Client: The target is the Na+-translocating membrane potential-generating system MpsC domain-containing protein from Bacillota.

Target sequence: MSKENTKVIRIIDEIIHYLQSMGATKIDLDYQELADSYILTFKCNYNKEKMKRIYQMVKCLHLERQEEMEDTFWALAGEHVRNPELALVGMMTDDAKVYFDDERIEITLERVKHTR

Starting nanobody: QVQLVESGGGSVQAGGSLRLSCAASGSTFRIRTYGWFRQAPGKEREGVAALTSDGVSTYYADSVKGRFTVSLDNAKNTVYLQMNSLKPEDTALYYCAAVGVLIYALGDPDLYGYWGQGTQVTVSA

Computed backbone of the complex, before any changes:
Amino acid sequence: MSKENTKVIRIIDEIIHYLQSMGATKIDLDYQELADSYILTFKCNYNKEKMKRIYQMVKCLHLERQEEMEDTFWALAGEHVRNPELALVGMMTDDAKVYFDDERIEITLERVKHTR
Amino acid sequence: QVQLVESGGGSVQAGGSLRLSCAASGSTFRIRTYGWFRQAPGKEREGVAALTSDGVSTYYADSVKGRFTVSLDNAKNTVYLQMNSLKPEDTALYYCAAVGVLIYALGDPDLYGYWGQGTQVTVSA
Repeated sequence: MSKENTKVIRIIDEIIHYLQSMGATKIDLDYQELADSYILTFKCNYNKEKMKRIYQMVKCLHLERQEEMEDTFWALAGEHVRNPELALVGMMTDDAKVYFDDERIEITLERVKHTR
Repeated sequence: QVQLVESGGGSVQAGGSLRLSCAASGSTFRIRTYGWFRQAPGKEREGVAALTSDGVSTYYADSVKGRFTVSLDNAKNTVYLQMNSLKPEDTALYYCAAVGVLIYALGDPDLYGYWGQGTQVTVSA
């Protein structure tokens, strides 16, 4: 498994874990590997009493990607932490789209592949 | 780093109109959603309108629907809030806000990472 593919799988794992912590019981994942990017879309239900956790997720996804630190981040977070900071996901992705209402959340993440 | 500067506030009689502007500068390519908020004395800051950076998806508080319109001039990195049929209860300090995530909803202030200093709108009876 490539290091790039491992990073994408860890991003998926962190998002699914976070959505489960908000009460998601059905999560639809659409995984797309395109020529220049990965597009990950999550659609799920959630417990509306935990709506403020969406706000926390948006703050984390707002963070700038930090490509130079990516190998270090996941080496520390992914080995021993069951609940890594969602901030690490934000720093590993280039774009995020979030829809939510009282019943559901839809998240789309883009991670751009780097070419020479 | 993104800076937001509001302008266009002022005093107007009930039934009048104002247009607020929010000029974004700095790393504006990072902005994916703009929001307008307001805070009246003694009240909590509340969402008024939101707009995605492509200018297509807009969201409004029920109290302003049909009277306020949000729009974006991408060439100028400037967001506008057109306020028509103003009422005394619209009197507040109006804030522009922005965030680097596309949000398809009228947002809570906690969703936004960049804030302007505010522009006062006063509507007299």

Consultant: Every structure and effect discussed here is computed, with no lab measurement behind it.

Client: Numbering sequentially along each chain, what's the likely effect of changing the binder's Arg30 to Ile?

Consultant: A predicted loss in binding. Arg30, in the CDR1 loop, hydrogen-bonds to the backbone of the target's His62 and lies against its Glu64, forming a salt bridge. Ile makes no lasting contact with the target. A short, uncharged side chain presumably cannot replace the reach and positive charge that suit this acidic spot. The starting design remains the running best.

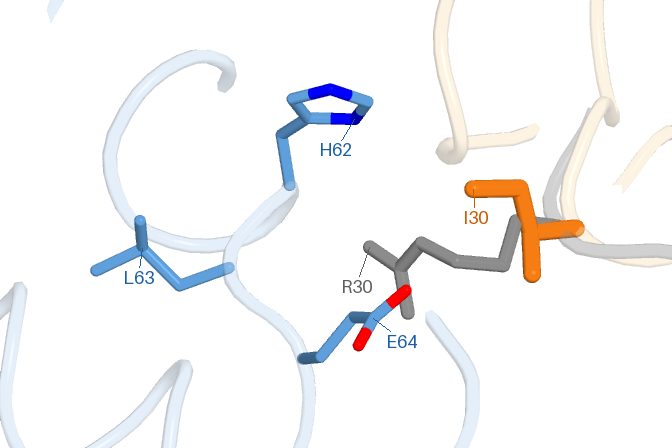
Arg30 to Ile beside the target's His62, Leu63 and Glu64, with the old side chain gray, the new one orange and target residues blue. Dashes in these pictures mark polar contacts in a single prediction; the description keeps to bonds found in a majority of the models.

Client: Does Leu111 to Arg weaken binding?

Consultant: Yes, the prediction is a large loss. Leu111, in the binder's CDR3 loop, rests against the target's Tyr55, Val58 and Phe100. With Arg there, the nanobody cannot be placed on the target with confidence, so there are no new contacts to read. That aromatic and aliphatic patch is probably a poor home for a charge. Leu stays.

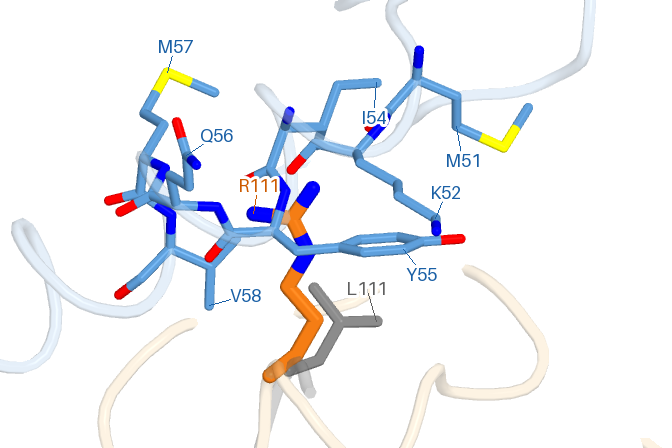
Leu111 to Arg, laid onto the earlier design's pose, near target residues including Ile54, Tyr55 and Val58.

Client: Suppose Ile103 goes to Asn. What happens to binding?

Consultant: Predicted binding falls sharply, and Ile stays. This CDR3 residue only grazes the target's Val58, Val98 and Phe100, yet the Asn mutant has no reliable bound arrangement. Such light contacts hardly explain the size of the loss. Ile may shelter those nonpolar residues or support the loop's shape in a way a polar amide cannot.

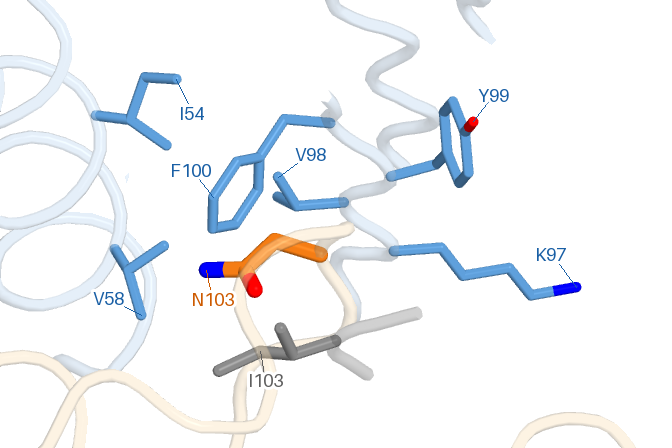
Ile103 to Asn, laid onto the earlier design's pose, near target residues including Val58, Val98 and Phe100.

Client: Does the Leu102 to Ile mutant bind more tightly or more loosely than the running best?

Consultant: More tightly, by prediction, and it becomes the running best. With either residue, this CDR3 position makes backbone-to-backbone hydrogen bonds with the target's Ala96 and Val98 and leans on its Lys97. The binder's Arg30 even loses its bond to the target's His62, so the contacts don't account for the gain. Ile branches close to the backbone and favors an extended chain, which may suit pairing with a target strand.

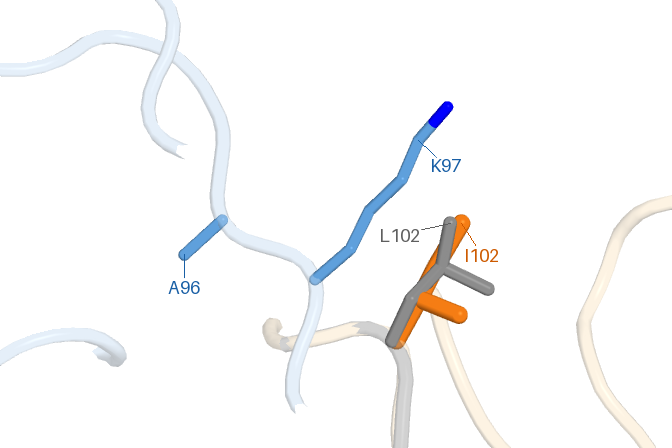
Leu102 to Ile beside the target's Ala96 and Lys97.

Client: If Ala105 were changed to Asn, would binding suffer?

Consultant: No, it is expected to improve, and Asn105 joins Ile102 in the running best. Both Ala and Asn sit against the target's Phe100, but the surrounding CDR3 contacts shift. The binder's Asp108 gains a hydrogen bond to the target's Tyr55, and its Val101 now touches Lys97. Its Tyr104 trades a backbone hydrogen bond with the target's Val98 for packing there, while its Arg30 loses the salt bridge to Glu64. The benefit may come from the loop settling differently, though no single contact can be credited.

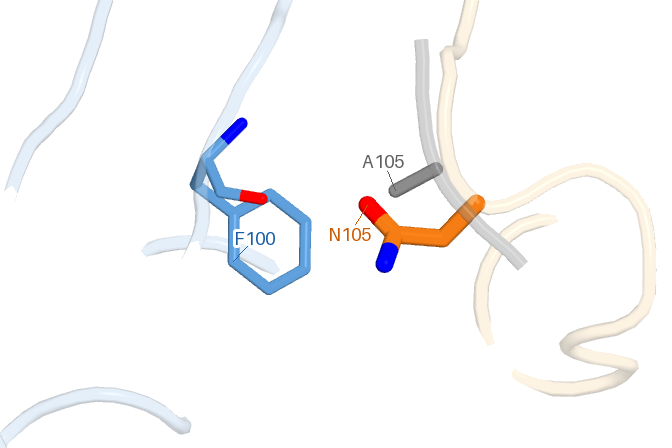
Ala105 to Asn beside the target's Phe100.

Client: What's the likely effect of Ile103 to Val?

Consultant: Binding is predicted to weaken, so Ile is retained. In the running best, Ile103 just brushes the target's Val58 and Val98. Val makes firmer contact with Val58, and the binder's Tyr104 recovers its backbone bond to Val98. Those changes look helpful and leave the loss unexplained. Since Val is also nonpolar, Ile's extra bulk may matter.

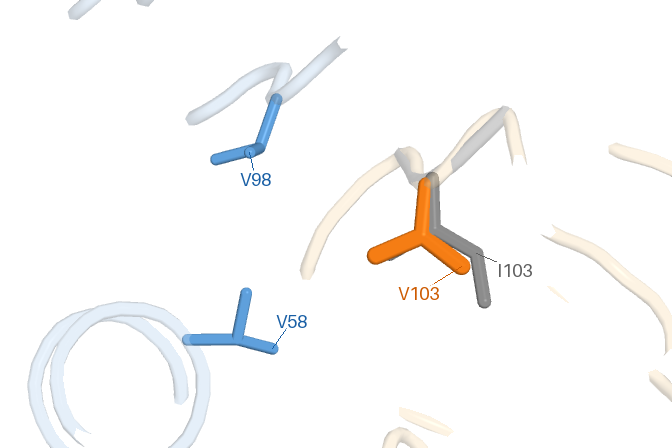
Ile103 to Val near the target's Val58 and Val98.

Client: Does Gly113 to Leu weaken binding?

Consultant: No, it strengthens predicted binding, and Leu113 is carried forward. Gly, late in CDR3, has no side chain and scarcely reaches the target's His62. Leu lies against both Lys59 and His62 on the target's helix, plausibly covering the lysine's hydrocarbon stem and the histidine ring. The binder's Tyr114 also gains a hydrogen bond to His62, and its Arg30 regains the bond to that residue's backbone.

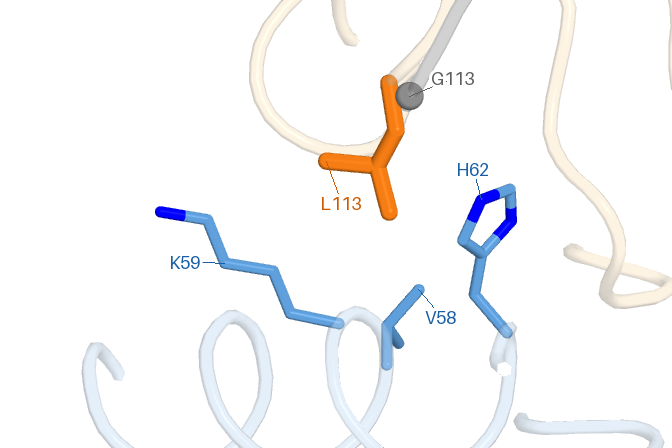
Gly113 to Leu beside the target's Val58, Lys59 and His62.

Client: Say Arg32 becomes Asn. What happens to binding?

Consultant: Predicted binding stays about where it is, and the running best keeps Arg. This CDR1 residue contacts the target's Asp95 and forms a salt bridge with it, whereas Asn offers a hydrogen bond. Elsewhere, the binder's Arg30 swaps packing on the target's Glu64 for a backbone hydrogen bond, and its Leu111 loses touch with Val58. A neutral polar partner seems adequate for Asp95.

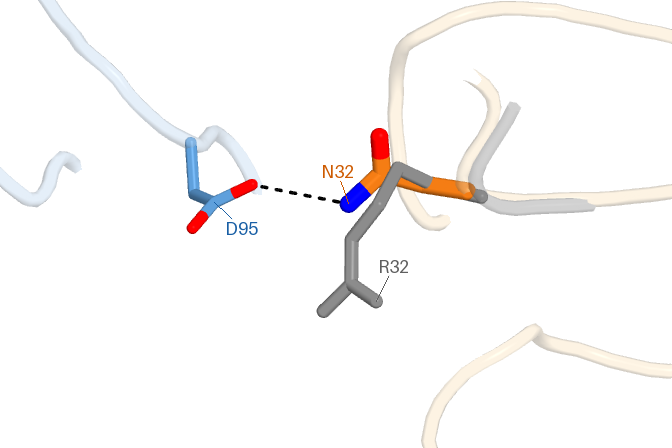
Arg32 to Asn beside the target's Asp95.

Client: Is the Asp110 to Asn mutant tighter or looser than the running best?

Consultant: Neither; it is modelled as binding about as well, so Asp remains. Both side chains rest on the target's Tyr55 from CDR3. The binder's Asn105 picks up a hydrogen bond to the backbone of the target's Phe100, without evident benefit. The negative charge at 110 appears dispensable.

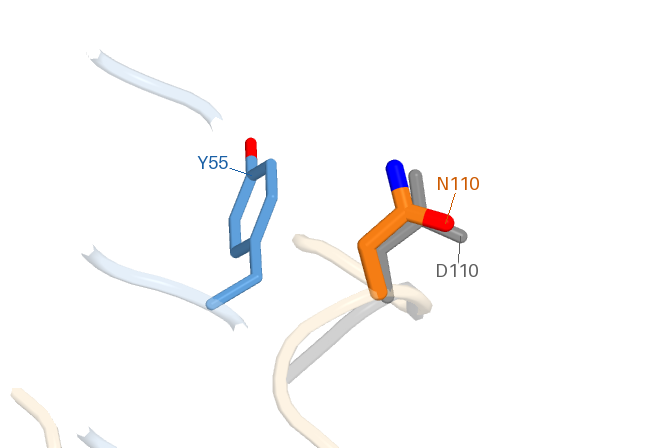
Asp110 to Asn beside the target's Tyr55.

Client: If Val101 were replaced by Phe, would binding suffer?

Consultant: Yes, it is predicted to suffer badly, and Val is kept. This CDR3 residue nestles between the target's helix and strand, touching Val58, Leu61, His62, Ala96, Lys97 and Val98. The Phe mutant yields no trustworthy complex. The likeliest reading is that Val already fills the space, and an aromatic ring would force the partners apart.

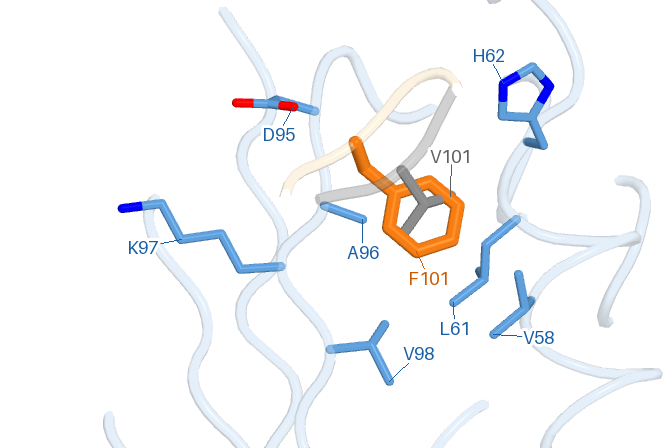
Val101 to Phe among target residues including Val58, Leu61, His62, Ala96 and Val98.

Client: What's the likely effect of Asn105 to Ser?

Consultant: A drop in binding is expected, so Asn stays. Asn rests on the target's Phe100, while Ser hardly reaches it. The binder's Val101 loses contact with the target's Lys97, and its Arg30 loses a hydrogen bond to the backbone of Leu63. Its Tyr104 returns to touching Lys97 and bonding to the Val98 backbone, in place of packing on Val98. Ala and Ser both fare worse than Asn, which suggests that size matters here and polarity alone is not enough.

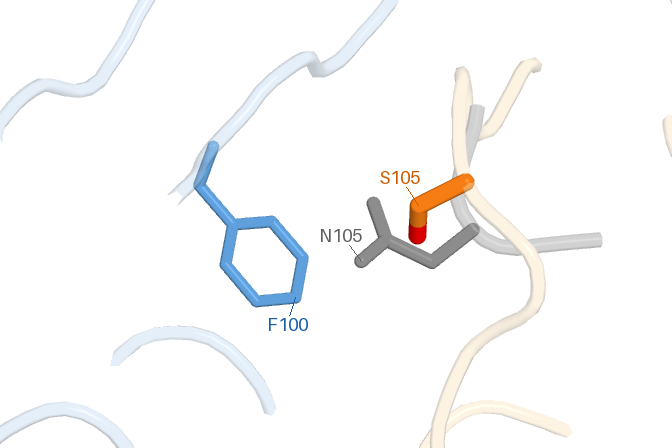
Asn105 to Ser beside the target's Phe100.

Client: Does Asp110 to Tyr weaken binding?

Consultant: No, predicted binding looks unaffected, and the running best is unchanged. Tyr lies against the target's Tyr55 as Asp does, while the binder's Arg30 loses its hydrogen bonds to the backbone of the target's His62 and Leu63. Aromatic rings can pack well together, but this pairing brings no net advantage.

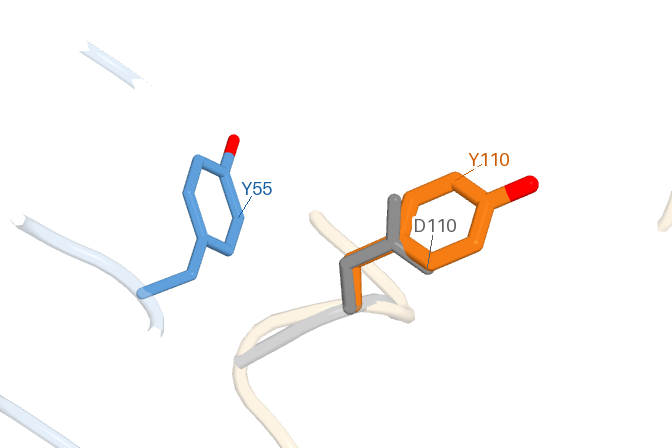
Asp110 to Tyr beside the target's Tyr55.

Client: Suppose Ile103 goes to Thr. What happens to binding?

Consultant: Computed binding decreases steeply, and Ile is kept. Ile here only skims the target's Val98, whereas Thr settles against its Phe100. The binder's Val101 loses contact with the target's Lys97, and its Tyr104 stops packing on Val98. Thr is shaped much like Val but carries a hydroxyl. With a plain loss for Val and large ones for Thr and Asn, I infer that this position needs both bulk and nonpolar character.

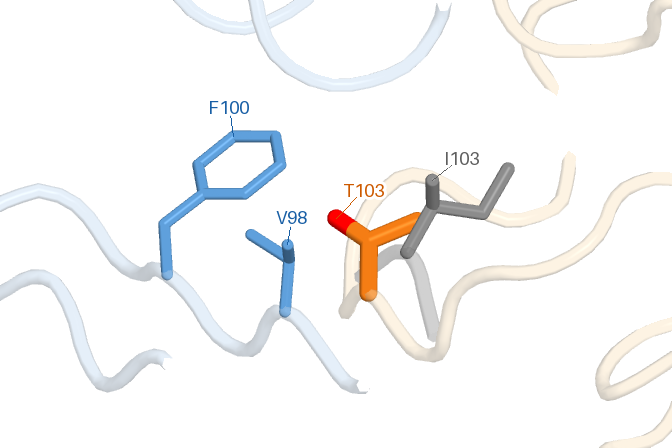
Ile103 to Thr, with the old binder laid onto the new pose, near the target's Val98 and Phe100.

Client: Does the Leu113 to Val mutant hold the target more tightly or more loosely than the running best?

Consultant: Neither; the prediction is about the same, so Leu remains. Val keeps the contacts with the target's Lys59 and His62. Apparently either nonpolar side chain covers the surface that Gly leaves open.

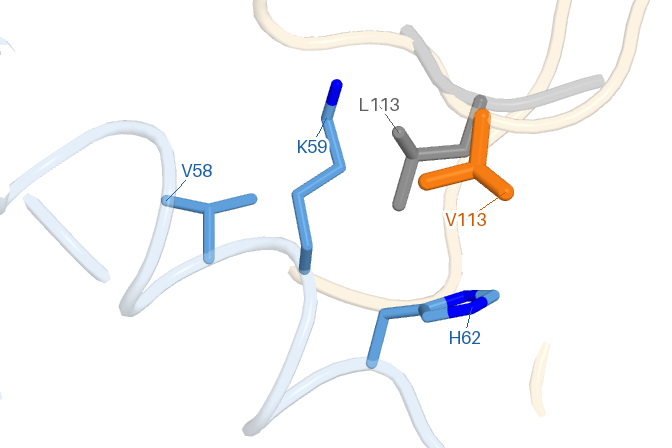
Leu113 to Val beside the target's Val58, Lys59 and His62.

Client: If Asp110 were changed to Trp, would binding suffer?

Consultant: No, it is expected to hold steady, and Asp stays. Trp also rests on the target's Tyr55, and the binder's Asn105 gains a hydrogen bond to the Phe100 backbone. Asp, Asn, Tyr and Trp all fare alike, suggesting a roomy position that is fairly indifferent to chemistry.

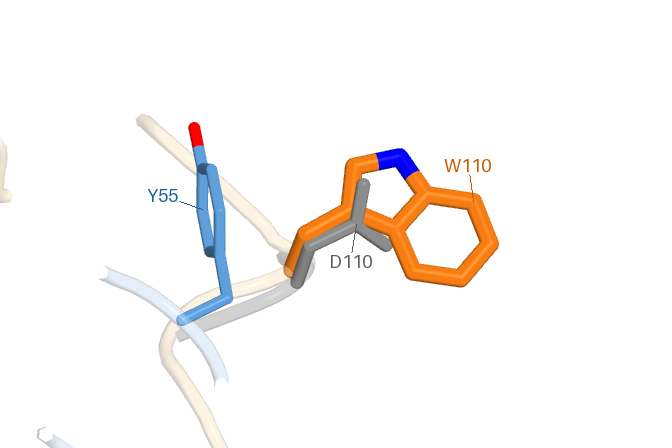
Asp110 to Trp beside the target's Tyr55.

Client: Which design comes out best overall?

Consultant: The one with three substitutions: Leu102 to Ile, Ala105 to Asn and Gly113 to Leu. It is predicted to bind far better than the starting nanobody, with a confidently modelled interface.

Final sequence: QVQLVESGGGSVQAGGSLRLSCAASGSTFRIRTYGWFRQAPGKEREGVAALTSDGVSTYYADSVKGRFTVSLDNAKNTVYLQMNSLKPEDTALYYCAAVGVIIYNLGDPDLYLYWGQGTQVTVSA

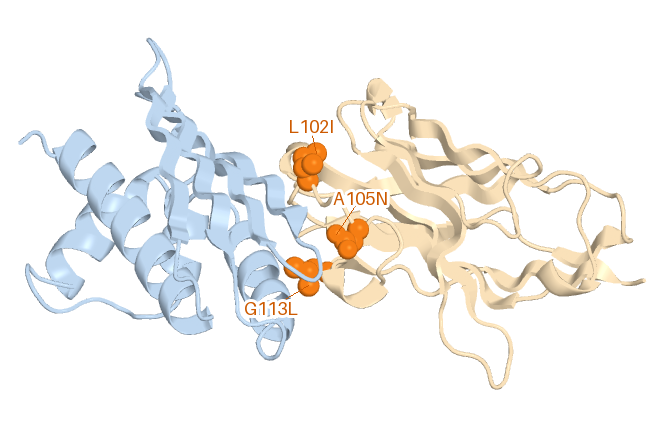
The whole final complex, with the target pale blue, the binder pale orange and the side chains that differ from the start as orange spheres.

Client: What does this target want from a binder?

Consultant: The predictions favor a CDR3 that pairs with the target's strand at Ala96 and Val98 and fits nonpolar side chains against the neighboring helix. On the binder, that means a compact Val at 101, Ile at 102 along the strand, Ile at 103 despite its light contacts, and Leu at 111 against the target's Tyr55, Val58 and Phe100. Asn is preferred over Ala or Ser at 105, and Leu or Val at 113 covers the target's Lys59 and His62.

In CDR1, they favor Arg at 30, near the target's His62 and Glu64, while Arg or Asn serves at 32, facing its Asp95. Binder position 110 accepts every side chain tried. The changes they disfavor most are an aromatic ring at 101, a polar residue at 103 and a positive charge at 111, followed by shortening 103 or 105 and putting Ile at 30.